Client: Which surface does my antibody Fv cover on the Providencia head-tail connector protein?

Target: MLSLELIKQQLRLEIDYVGEDDLLMLYSAAALRLIESHTRRVLVQESEANIDPELNLVFSGDVRLAALLIIGHWYANRESVVVGASGTQLPLGFDALLQPYVRYGI

Starting Fv: VH: QVQLVQSGAEVKKPGASVKVSCKAFGYTFTSYYLHWVRQAPGQGLEWVGWINPGVDVANYAQKFQGRVTMTRDTSISTAYMELSRLRSDDTAVYYCAREMPIGELFFALAYWGQGTMVTVSS VL: DIQMTQSPSSVSASVGDRVTIACRASQSSSLLLNWYQQRPGKAPQLLIYAGSNLQSGVPSRFSGSGSGTDFTLTINSLQPEDFATYYCQQYYGSRYTFGGGTKLEIK

This is the structural model for those sequences.
Amino acid sequence: MLSLELIKQQLRLEIDYVGEDDLLMLYSAAALRLIESHTRRVLVQESEANIDPELNLVFSGDVRLAALLIIGHWYANRESVVVGASGTQLPLGFDALLQPYVRYGI
Amino acid sequence: QVQLVQSGAEVKKPGASVKVSCKAFGYTFTSYYLHWVRQAPGQGLEWVGWINPGVDVANYAQKFQGRVTMTRDTSISTAYMELSRLRSDDTAVYYCAREMPIGELFFALAYWGQGTMVTVSS
Amino acid sequence: DIQMTQSPSSVSASVGDRVTIACRASQSSSLLLNWYQQRPGKAPQLLIYAGSNLQSGVPSRFSGSGSGTDFTLTINSLQPEDFATYYCQQYYGSRYTFGGGTKLEIK
Repeated sequence: MLSLELIKQQLRLEIDYVGEDDLLMLYSAAALRLIESHTRRVLVQESEANIDPELNLVFSGDVRLAALLIIGHWYANRESVVVGASGTQLPLGFDALLQPYVRYGI
Repeated sequence: QVQLVQSGAEVKKPGASVKVSCKAFGYTFTSYYLHWVRQAPGQGLEWVGWINPGVDVANYAQKFQGRVTMTRDTSISTAYMELSRLRSDDTAVYYCAREMPIGELFFALAYWGQGTMVTVSS
Repeated sequence: DIQMTQSPSSVSASVGDRVTIACRASQSSSLLLNWYQQRPGKAPQLLIYAGSNLQSGVPSRFSGSGSGTDFTLTINSLQPEDFATYYCQQYYGSRYTFGGGTKLEIK
């Protein structure tokens, strides 16, 4: 869903720098998981067939930006990400970007 | 001791539904993703889906979309998988499995239940 | 969907042999590929996580390697308890996929 190229642009890394690709892939996966937990919806691509407007969230626009914000936050603070991330302060704007997409549940 | 204890074997007819339970012991139930994985007789492992029991979000393999529902009851630390419109090729052992700690980000299934045999036959 | 191709589907070997099992993923998952061992009649057990890390209690004769889309599991000096079926597993796009399995049989 989120390309390493776009992540590297967000982080101001050279596109051909591959020394941290594995770490960035882990951050990307963690970011998507955090967004799904926060919104209580499953992320899907815009091209996905049979999108459920209640249970699914299309990965585009504000949602993509929220993912890039949290990856940038973790990258800047990388010694703290591996442990206990769910209780860590979210970057300013992450919650605001996702608030319109939160599924209010039971 | 982390332990996952599943409900007993089920025999169902085609077209019916089955609901398998997985009760968790020895850890905080809402803090770990729980998965369902099945294995038809003599066949390999097939991922069915996961649930995040803390926020009640579930994701399913595309093959099972529309036929599977994963739920939980946090008051009794129990997860459920319900599979509807059963066919003979749904005959399998169904496992629940817990992820490694979320903060480790390895996405590996470290603890497994004993399995529940579901047989679909007329 | 993500595809996992595991080879060979079975292998016969003797105690003391060295065996290599391959797994190819349709999408890159170099740090997100895991290996499981399943003995007959038992639930699977985690063996190696994130490509090369041994789970607690796993003997050092097991090793994992690979990157990108190509991964291997190597068992040095096979022991009788190693005759089992081995599965690789990928995480990608919030979904899990298992390989088809490799059955390791005594020769």

Consultant: A largely helical face, where a hydrophobic patch lies between acidic residues and arginines. Every structure and outcome here comes from a computer prediction, with nothing measured. Binder residues carry HC or LC for heavy or light chain, unprefixed residues are the target's, and numbering is sequential along each chain. Each step edits the parent, the best design so far.

Client: HC Y33 rests against R33, and HC V55 against R40. Does HC Y33E + HC V55E hurt binding?

Consultant: Yes, predicted binding suffers badly, and no reliable pose emerges. Glutamates might seem to suit arginines, but perhaps cannot replace the lost packing.

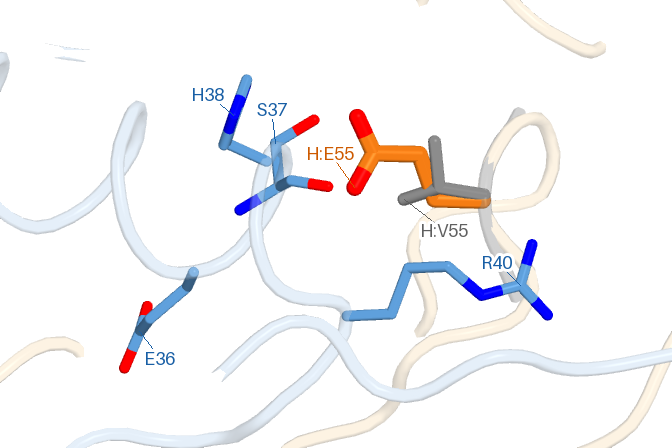
HC V55E on the parent's pose near E36 and R40, with the old side chain gray, the new orange and target residues blue. Throughout, dashed lines are the polar contacts of just the one model drawn; only those that persist from model to model count as bonds in the text.

Client: HC N52 grazes S37, HC V55 meets R40, and HC G103 brushes V82 and V83. Is HC N52L + HC V55W + HC G103L better, worse or equivalent?

Consultant: A far worse predicted binder, with no dependable placement. The added bulk may crowd the interface.

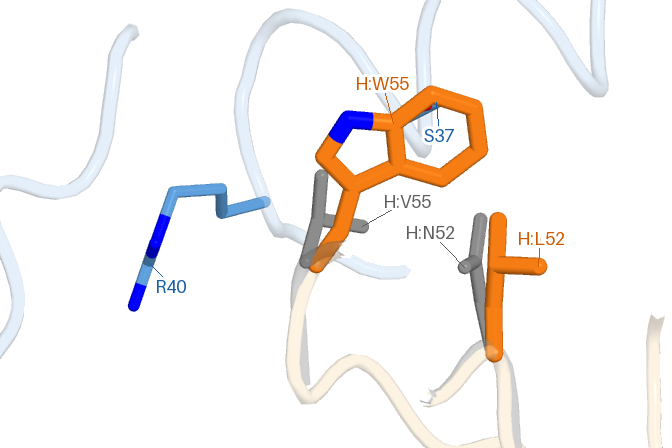
HC V55W + HC N52L on the parent's pose, beside S37 and R40.

Client: HC A58 lightly touches V42, HC G103 skims V82 and V83, and LC R95 grazes E48. Would HC A58T + HC G103E + LC R95P beat the parent?

Consultant: Probably not; it is predicted to fall short. Both HC positions stay marginal, and the proline has no steady contact. LC S94 loses its hydrogen bond to E36, possibly because proline reshapes their loop, and HC L105 moves from A30 to L26.

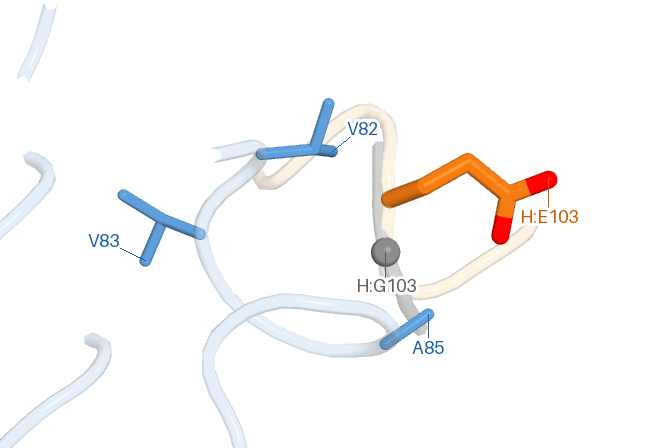
HC G103E beside V82, V83 and A85.

Client: HC V57 lies against R40 and R41, and HC F107 against A29 and R33. What is your verdict on HC V57K + HC F107Y?

Consultant: Strongly unfavourable; modelled binding drops, leaving the pose uncertain. The arginines may repel lysine, or the added hydroxyl may fit poorly.

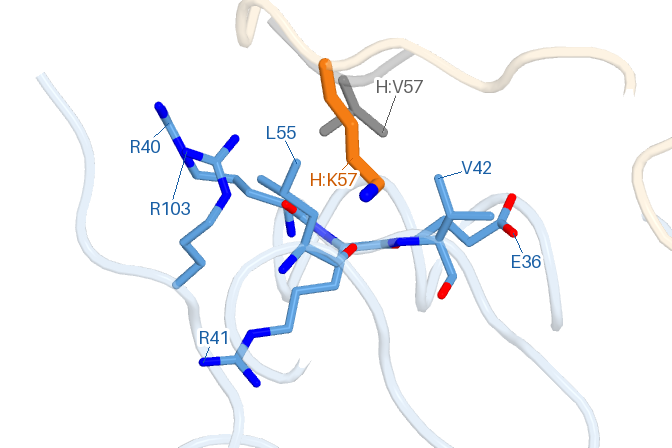
HC V57K on the parent's pose, near R40, R41 and V42.

Client: Neither HC E104 nor LC N53 holds a steady target contact. Does HC E104D + LC N53K hurt?

Consultant: No, it helps predicted binding, and this becomes the parent. Neither new residue engages the target steadily, but LC S29 now hydrogen-bonds to the D22 backbone and nestles against D22 and M25, while HC L105 leaves A30. The benefit seems indirect, its cause unclear.

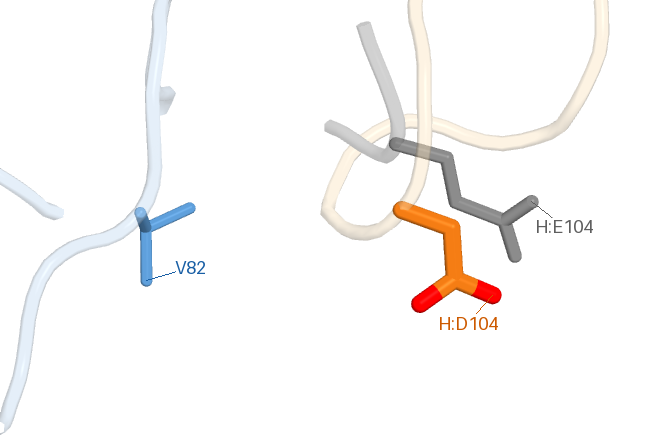
HC E104D near V82.

Client: LC S29 now holds D22 and M25, and LC Y91 covers A29. How do you rate LC S29R + LC Y91D: better, worse or equivalent?

Consultant: Much worse in the prediction, without a trustworthy pose. Arginine may not fit serine's niche, and aspartate offers little to a nonpolar alanine.

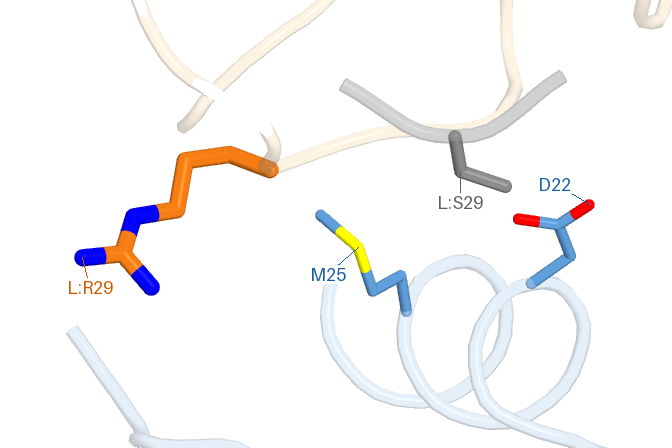
LC S29R on the parent's pose, beside D22 and M25.

Client: LC S28 brushes M25, and LC S94 hydrogen-bonds to E36. If built, would LC S28T + LC S94R outdo the parent?

Consultant: Probably not; expected binding falls far short, and the placement is unresolved. Arginine complements E36 in charge but may be too long here.

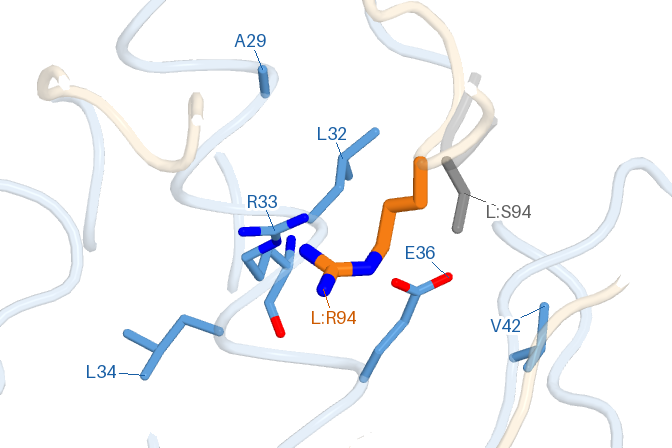
LC S94R on the parent's pose, near L32, R33 and E36.

Client: Back to LC S29, on D22 and M25, and LC Y91, on A29. Your verdict on LC S29M + LC Y91F?

Consultant: Unfavourable; computed binding goes down. Methionine finds no steady partner, and phenylalanine shifts to L26. Hydrogen bonds to D22, E36 and R103 disappear, suggesting that one or both original hydroxyls help seat the binder.

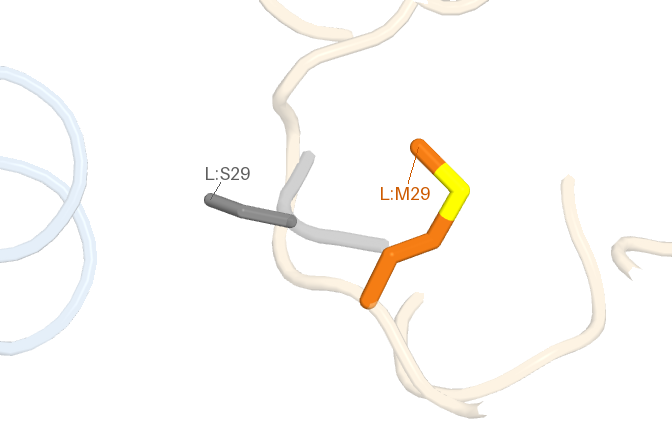
LC S29M, with the parent laid onto the new pose.

Client: HC V55 leans on R40, while HC G54 and HC M100 lack steady contacts. Does HC G54D + HC V55A + HC M100E hurt?

Consultant: No, predicted binding improves, and all three carry forward. HC D54 forms a salt bridge and a backbone hydrogen bond with R40. HC A55 still meets R40 and takes over the backbone hydrogen bond to R103 from HC D56. HC W50 gains V42 and HC V57 trades R40 for L55, while HC E100 stays unengaged. Charge pairing plausibly helps, though no edit is isolated.

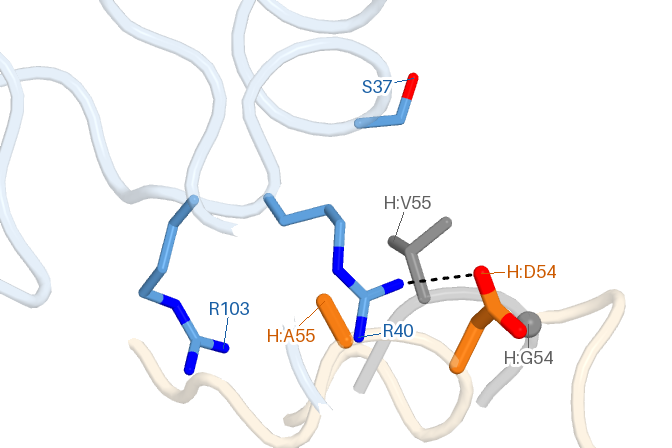
HC V55A + HC G54D with S37, R40 and R103.

Client: HC E99 salt-bridges R33, and LC Y91 sits on A29. Is HC E99T + LC Y91E better, worse or equivalent?

Consultant: Far worse as modelled, with no convincing pose. Removing the charge partner of R33 and replacing a ring with an acid could each be costly.

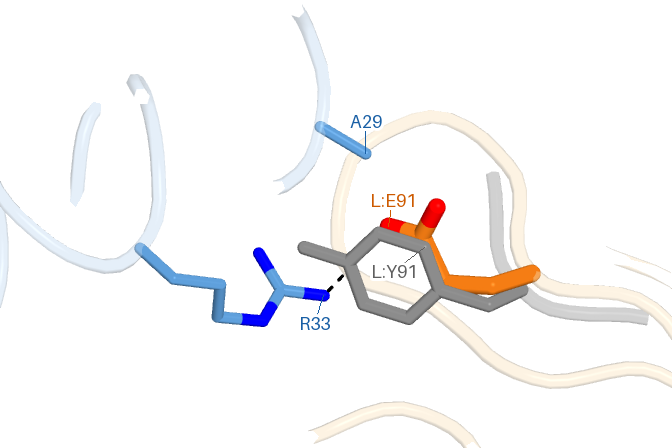
LC Y91E beside A29 and R33.

Client: HC V57 touches V42 and L55, and LC S94 bonds to E36. Would HC V57M + LC S94N beat the parent?

Consultant: Probably not; predicted binding is weaker. Methionine spreads over E36, R40, R41 and V42, and asparagine hydrogen-bonds to E36 and the L43 backbone. However, HC D54 loses its salt bridge, and LC S29 its D22 hydrogen bond and M25 contact. Those losses may outweigh the gains.

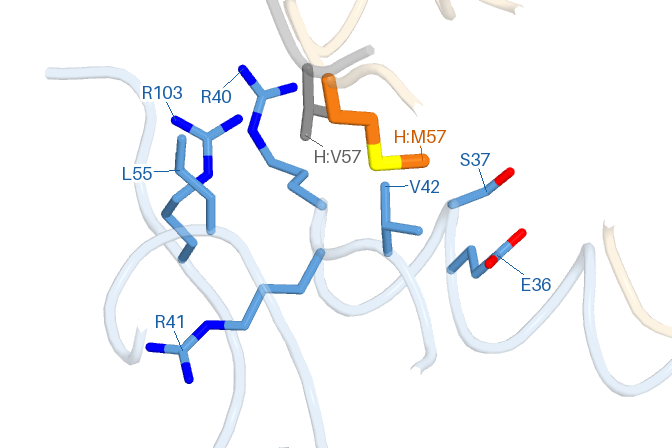
HC V57M among E36, R40, R41, V42 and L55.

Client: LC L31 lies on L26, and LC Y91 on A29. What verdict does LC L31H + LC Y91D get?

Consultant: Very unfavourable; computed binding falls, and no pose is credible. This hydrophobic patch probably tolerates polar replacements poorly.

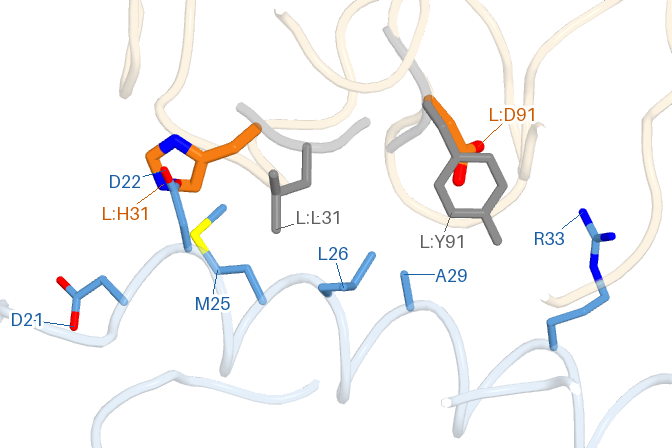
LC L31H + LC Y91D on the parent's pose, near D22, L26 and A29.

Client: HC D54 pairs with R40, and HC N59 contacts V42. Does HC D54K + HC N59D hurt?

Consultant: Yes, predicted binding drops sharply. HC D59 still contacts V42, but lysine only grazes R40, and HC W50 and HC V57 release V42 and L55. Reversing the charge beside R40 is a likely cause.

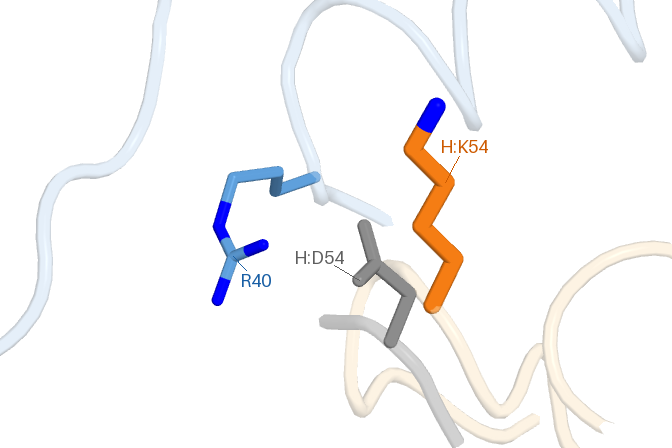
HC D54K beside R40.

Client: HC F106 rests on L26, and HC A108 has no steady contact. Evaluate HC F106I + HC A108T: better, worse or equivalent?

Consultant: A better predicted binder, and the new parent. Isoleucine touches both L26 and V83, while threonine stays unengaged. HC D104 gains a backbone-to-backbone hydrogen bond with A85 and contact with S86, and HC L105 regains A30. The smaller, branched side chain may let the loop settle closer, though threonine could contribute.

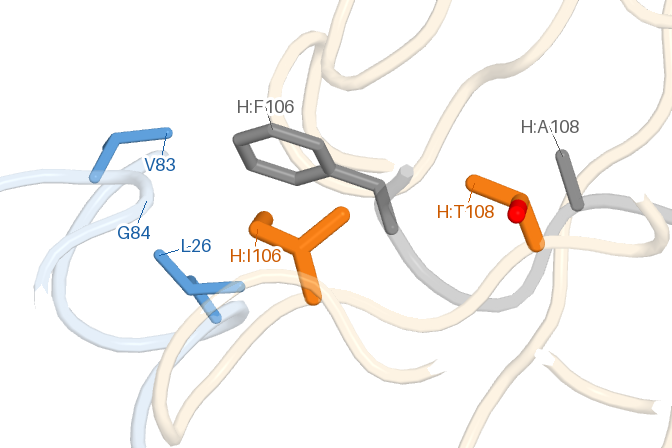
HC F106I + HC A108T with L26, V83 and G84.

Client: HC A55 meets R40 and R103, and HC E99 pairs with R33. If built, would HC A55G + HC E99V beat the parent?

Consultant: Probably not; it is predicted to fall far short. Neither new residue holds the target, the pose shifts, and HC Y33 loses R33. The missing salt bridge, or glycine's flexibility, may unseat the binder.

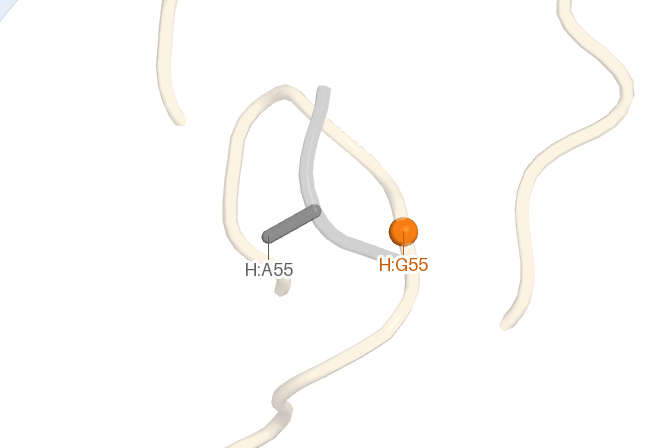
HC A55G, with the parent laid onto the new pose.

Client: Which design comes out best?

Consultant: The one carrying HC G54D + HC V55A + HC M100E + HC E104D + HC F106I + HC A108T + LC N53K. Its interface is confidently modelled, and its predicted binding far exceeds the starting design's.

Its sequence: VH: QVQLVQSGAEVKKPGASVKVSCKAFGYTFTSYYLHWVRQAPGQGLEWVGWINPDADVANYAQKFQGRVTMTRDTSISTAYMELSRLRSDDTAVYYCAREEPIGDLIFTLAYWGQGTMVTVSS VL: DIQMTQSPSSVSASVGDRVTIACRASQSSSLLLNWYQQRPGKAPQLLIYAGSKLQSGVPSRFSGSGSGTDFTLTINSLQPEDFATYYCQQYYGSRYTFGGGTKLEIK

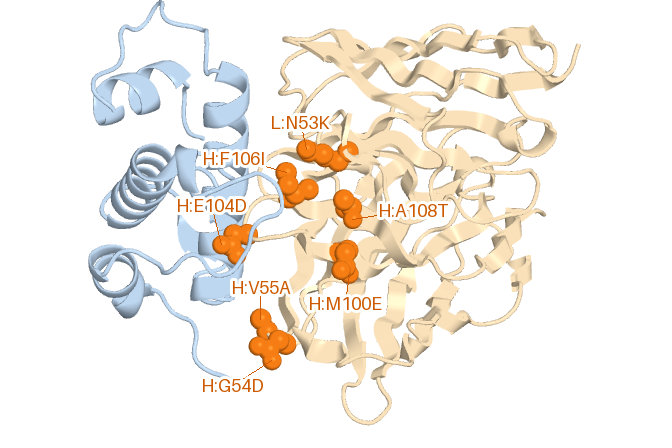
The whole final complex, with the target pale blue, the binder pale orange and side chains that differ from the start as orange spheres.

Client: So what does this target want?

Consultant: The predictions favour acids placed to meet its arginines: HC D54 at R40, beside a small HC A55, and HC E99 at R33, supported by aromatic HC Y33 and HC F107. Around L26 they favour hydrophobic HC L105, HC I106, LC L31 and LC L32. Small hydrogen-bonding side chains suit the target's acids, with LC S29 and LC S30 at D22, and LC S94 at E36.

Because the edits come in groups, individual blame is tentative. Still, the predictions argue against lysine or extra bulk near R40, acids replacing HC Y33 or LC Y91, enlarging LC S29 or LC S94, and giving up either salt bridge.